Reading edits to a nanobody against FlbD

The target is the flagellar protein FlbD from Candidatus Desantisbacteria. Every structure and binding effect here is computed rather than measured, and may be mistaken.

Target sequence: MVKVTRLNNSEFYINPHQIESIQATPDTIIALINGQKYIVKETVDELLGLIIKYRRTVAPTCLPPGNDVD

Starting nanobody: QVQLQESGGGLVMTGGSLRLSCAVSGRTSSPADFAWFRQAPGKEREFVSGMNDGLGDTYSADSVKDRFTISRDKTKNTVYLQMNSLKPEDTAVYYCAAIDVIYLRLPRNERKYAYWGQGTQVTVSS

Predicted complex (target, then binder):
Amino acid sequence: MVKVTRLNNSEFYINPHQIESIQATPDTIIALINGQKYIVKETVDELLGLIIKYRRTVAPTCLPPGNDVD
Amino acid sequence: QVQLQESGGGLVMTGGSLRLSCAVSGRTSSPADFAWFRQAPGKEREFVSGMNDGLGDTYSADSVKDRFTISRDKTKNTVYLQMNSLKPEDTAVYYCAAIDVIYLRLPRNERKYAYWGQGTQVTVSS
């Protein structure tokens, strides 16, 4: 789970696996796979950093290492 | 606003290698998704390989997996496609494409990509 902040300063958690896309116009919009959209205060770069951090804290066995089988 | 220009295509023998370049110009905006597509004569354009610049994920079609590698050089603002172990079936016009929305799962559908190069011909002879 990744914590994000709405424009009214309320916080909520998003499952990064449910995110479809991120864009800024100029506010940051998170679109989920189910069609829900959220406007958040975090920048695109901040969100990417949070998602990368999340990936490092969850078990790597949930993510195949591409085609590297060494 | 963003312009893409492919180069590096040409004639190569079966088993050979080529490195395609896609020069990105016109804008420096936030991270973007990049992909290579190809179109053989009489066929629909198909996804070859792509990358999410912000997350660093790369992805390739099964037909080119382990043979083609996408990469980016941010200092030269250039996207590359390294093509190894080329086969006659790889003969096509290769296109570089980009989108200014970050998809966490790289789109394979060409309709998602907003910016396209003019293409570069790759011909693999036996």

Residues are numbered sequentially along each chain, not by an antibody scheme. The binder's CDR3 runs along a target strand, with backbone hydrogen bonds from Ile102 to target Ile22 and from Leu104 to target Glu20. Binder Val101 rests on target Gln23, and binder Tyr103 on target Glu20 and Ser21. CDR2 meets a target helix, where binder Leu55 lies against Leu48 and Ile52 and binder Asp57 forms a salt bridge with Arg55. Each mutant is made from, and compared with, the working design, meaning the best so far.

Is G54M a good idea or a bad idea for binding?

Result: A bad idea; predicted binding drops sharply. Binder Gly54 in CDR2 only grazes target Leu48 and Ile52, and with methionine no reliable complex emerges. The loop may need glycine's small size or backbone flexibility.

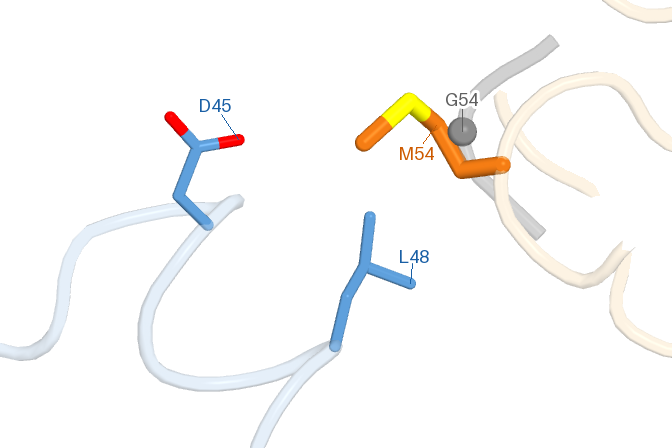
G54M near target Asp45 and Leu48, with the old side chain gray, the new one orange and target residues blue. These views use one predicted model apiece and draw its polar contacts as dashes; the discussion ignores those that don't recur across predictions.

Would dropping G54S + Y103A from the panel mean missing a better binder?

Result: No; predicted binding declines steeply, and the docking becomes uncertain. Serine adds a side chain beside the helix, while alanine removes the ring covering target Glu20 and Ser21. Either could be responsible.

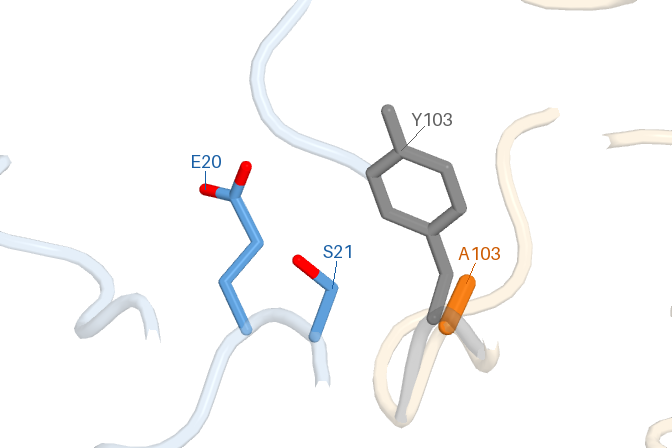
Y103A beside target Glu20 and Ser21.

What is the call on Y103N + L104R: keep, cut or indifferent?

Result: Cut; modelled binding is far worse, with no dependable pose. Binder Leu104 normally nestles among target Ile19, Ile22 and Ile51, an oily patch that probably suits a charged arginine poorly. The tyrosine ring goes too, so the blame cannot be divided.

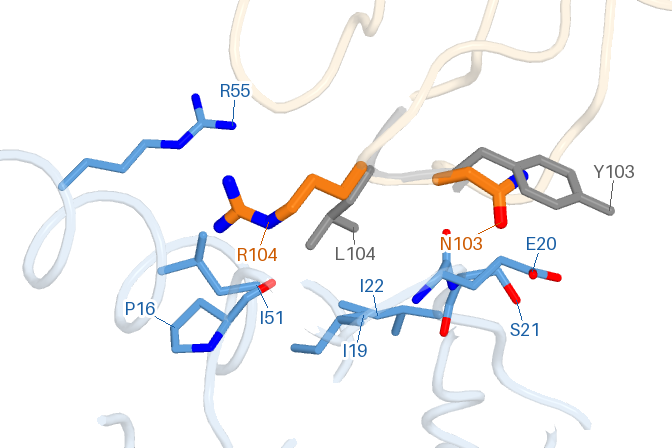
Y103N + L104R laid onto the earlier pose, near target Ile19, Glu20, Ser21, Ile22 and Ile51.

Does I102M + L104R look like a good idea or a bad one?

Result: A bad one; expected affinity falls heavily, and no convincing arrangement is found. Methionine keeps position 102 hydrophobic where isoleucine touches target Leu48. Arginine again faces the three target isoleucines, making it the likelier culprit, though it is never tested alone.

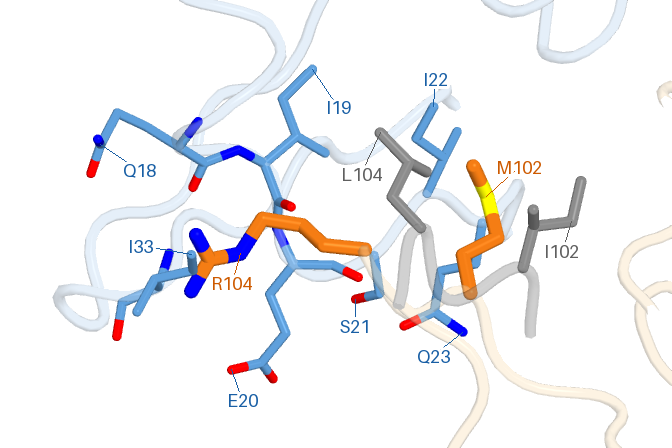
I102M + L104R overlaid on the earlier pose, near target Ile19, Glu20 and Ile22.

If D57H + I102P is left out, is a better binder lost?

Result: No; computed binding is much weaker, and the binder's placement is unresolved. Histidine gives up the negative charge facing target Arg55. Proline lacks an amide hydrogen and restricts the backbone, which could disrupt pairing with target Ile22.

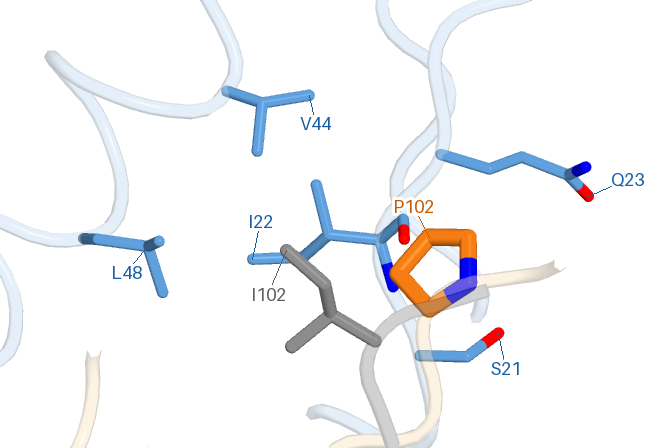
I102P set onto the earlier pose, near target Ile22, Val44 and Leu48.

Keep, cut or indifferent on L55Q + D57Q?

Result: Cut; predicted binding worsens greatly, without a trustworthy pose. One glutamine puts a polar group against target Leu48 and Ile52, and the other cannot form a salt bridge with target Arg55. Both of CDR2's holds on the helix are plausibly weakened.

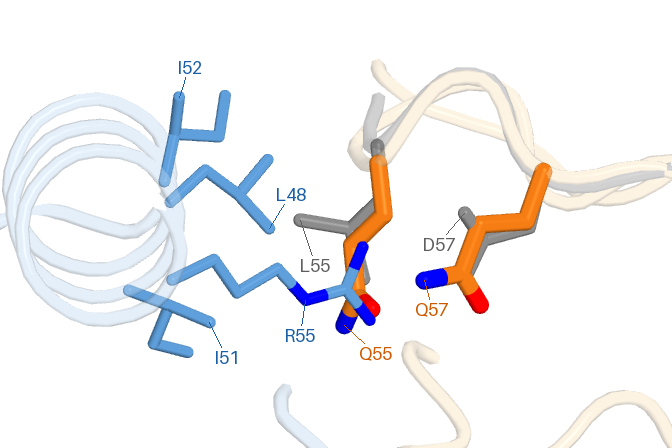
L55Q + D57Q laid onto the earlier pose, by target Leu48, Ile51, Ile52 and Arg55.

Good idea or bad idea: G54Y + L55Q?

Result: Bad idea; modelled affinity plunges, and the complex is poorly defined. Binder Asp57 stays this time, but a bulky ring replaces glycine and a polar amide replaces leucine. Crowding and lost hydrophobic contact at target Leu48 and Ile52 are both possible causes.

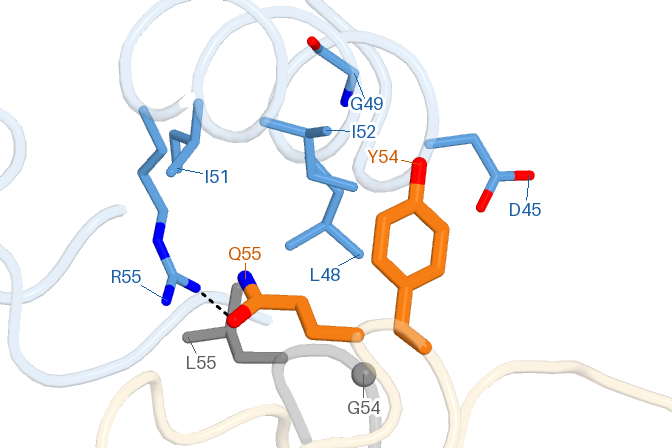
G54Y + L55Q near target Asp45, Leu48, Ile52 and Arg55.

Would skipping L55Y + Y103E mean overlooking a better binder?

Result: No; expected binding falls a long way, with no credible docking. Tyrosine may fit the helix less well than leucine, and glutamate at binder position 103 could repel target Glu20.

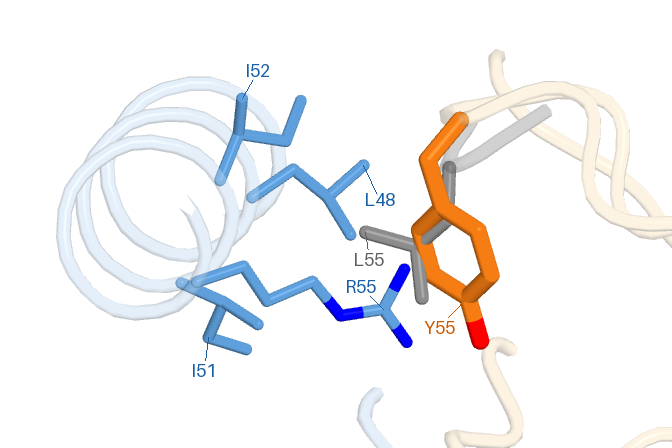
L55Y overlaid on the earlier pose, by target Leu48, Ile51, Ile52 and Arg55.

What about L55K + Y103N: keep, cut or indifferent?

Result: Cut; computed binding is far poorer, and the pose is in doubt. Lysine brings positive charge to a hydrophobic surface near target Arg55, while asparagine offers less area than tyrosine to cover the strand. Their separate costs are unknown.

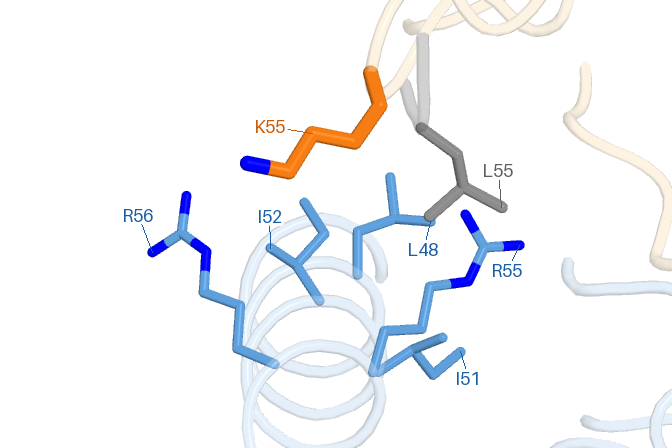
L55K set onto the earlier pose, by target Leu48, Ile52, Arg55 and Arg56.

Is P31A + K112R a good or a bad idea for binding?

Result: A good idea; predicted affinity rises, and this becomes the working design. In CDR1, Pro31 brushes target Asp45 and Leu48, whereas alanine brushes Val44. Neither lysine nor arginine at CDR3 position 112 holds a steady contact. The pose shifts, and binder Leu55 loses target Ile52. These contacts do not explain the gain, and neither edit can be credited alone.

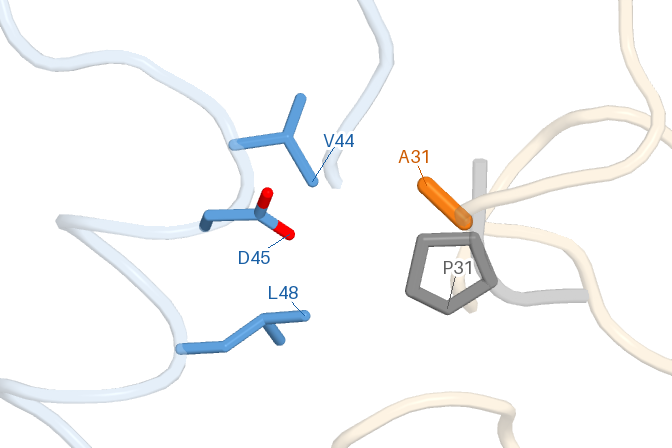
P31A near target Val44, Asp45 and Leu48.

Would dropping D100S mean missing a better binder?

Result: No; modelled binding declines. Asp100 in the binder's CDR3 just reaches target Gln23, while serine makes no lasting contact. Binder Leu55 regains target Ile52, so the contacts say little about the loss. The aspartate may help shape its loop.

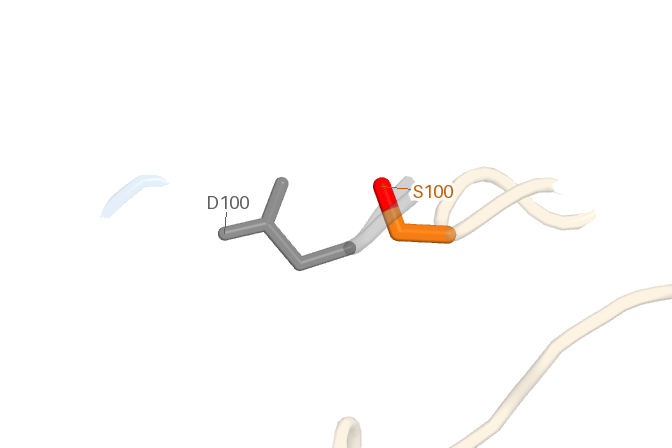
D100S, with no target residue close enough to draw.

What is the verdict on L55I + Y103L: keep, cut or indifferent?

Result: Cut; expected binding worsens sharply, and no reliable pose remains. Both replacements are hydrophobic, but isoleucine branches differently against target Leu48, and leucine offers no flat ring to target Glu20 and Ser21. Shape seems to matter at one or both sites.

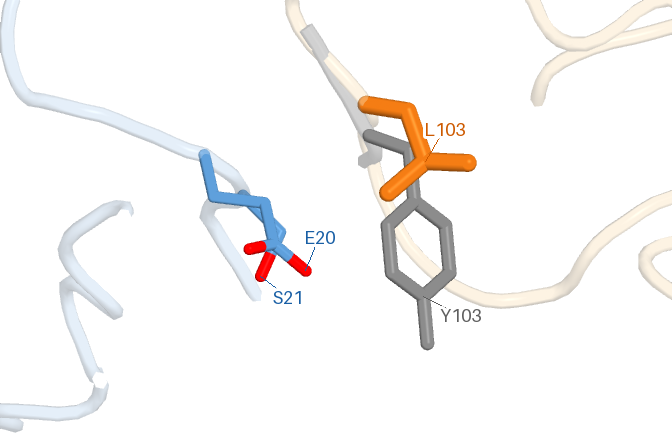
Y103L beside target Glu20 and Ser21.

For binding, is D33T a good idea or a bad one?

Result: A good one; computed affinity rises, and the edit joins the working design. Neither residue at this CDR1 position steadily touches the target. Elsewhere, binder Leu55 recovers target Ile52, binder Arg105 settles against target Ile33, and binder Arg112 forms a salt bridge with target Glu20. The effect looks indirect, perhaps because removing a charge lets neighbouring loops rearrange.

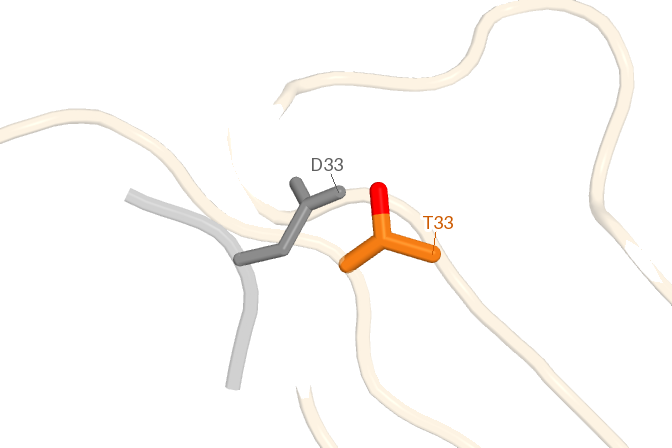
D33T, with no target residue near enough to show.

If L55V + V101S comes off the panel, does a better binder go with it?

Result: No; predicted binding declines steeply. Binder Leu55 now spans target Leu48, Ile51 and Ile52, but the shorter valine reaches only Ile52. Serine retains valine's contact with target Gln23. Binder Leu104 loses target Ile22, while binder Leu106 gains a backbone hydrogen bond with target Gly66. Reduced hydrophobic packing is a reasonable explanation, though serine may contribute.

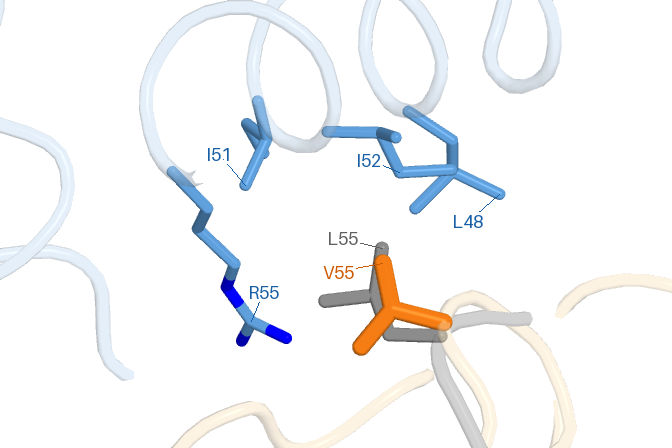
L55V facing target Leu48, Ile51, Ile52 and Arg55.

Keep, cut or indifferent on D57E?

Result: Cut; modelled binding worsens. The salt bridge with target Arg55 survives, but binder Leu104 loses its contact with target Ile22. The longer side chain may nudge the binder out of position, so the matching charge alone seems insufficient.

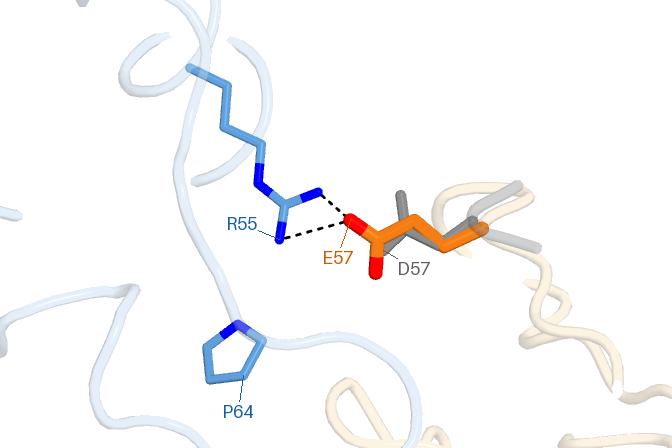
D57E near target Arg55 and Pro64.

Is S29F + I102L a good idea or a bad idea?

Result: A good idea; expected affinity rises, and both edits enter the working design. CDR1 position 29 has no steady target contact before or after. Binder Leu102 preserves the backbone bond with target Ile22 and the contact with Leu48. Binder Ala31 now rests on target Val44, and binder Leu55 adds packing and a backbone hydrogen bond to target Arg55. A snugger fit on the helix may explain the gain, but neither edit is tested separately.

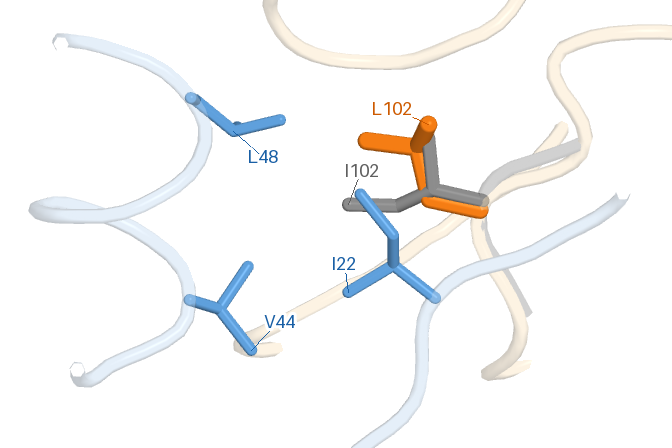
I102L near target Ile22, Val44 and Leu48.

The best design overall carries S29F + P31A + D33T + I102L + K112R. It is predicted to bind far better than the start, with a confidently modelled interface.

Final sequence: QVQLQESGGGLVMTGGSLRLSCAVSGRTFSAATFAWFRQAPGKEREFVSGMNDGLGDTYSADSVKDRFTISRDKTKNTVYLQMNSLKPEDTAVYYCAAIDVLYLRLPRNERRYAYWGQGTQVTVSS

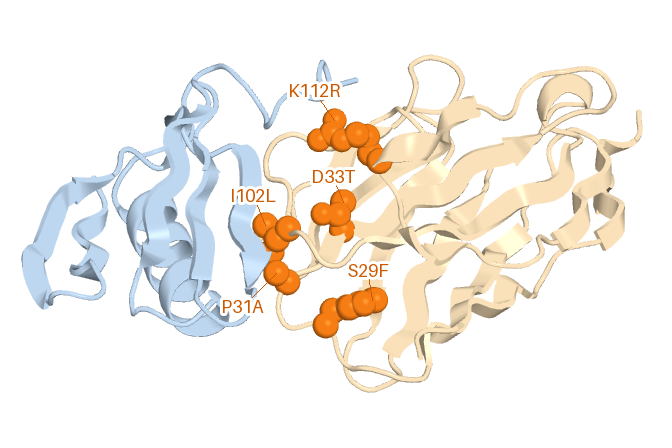
The final complex, with the target pale blue, the binder pale orange and side chains that differ from the start as orange spheres.

For this target, the predictions favor a CDR3 backbone paired with target Glu20 and Ile22. Leucine at binder positions 102 and 104 covers target Leu48, Ile19 and Ile22, while binder Val101 and Tyr103 lie on target Gln23 and Ser21. In the final model, binder Arg105 supplies the salt bridge to target Glu20 and touches Ile33 and Val69.

On the helix, they favor glycine at binder position 54, leucine at 55 against target Leu48, Ile51, Ile52 and Arg55, and aspartate at 57 opposite Arg55. At the edges, binder Ala31 meets target Val44 and binder Tyr59 meets target Asn67. Binder Thr33 appears to help indirectly.

The predictions argue against enlarging binder Gly54, lengthening Asp57 or trading Asp100 for serine. They also discourage replacing binder Leu55 or Tyr103, or putting proline at 102 or arginine at 104, although that evidence comes entirely from paired edits.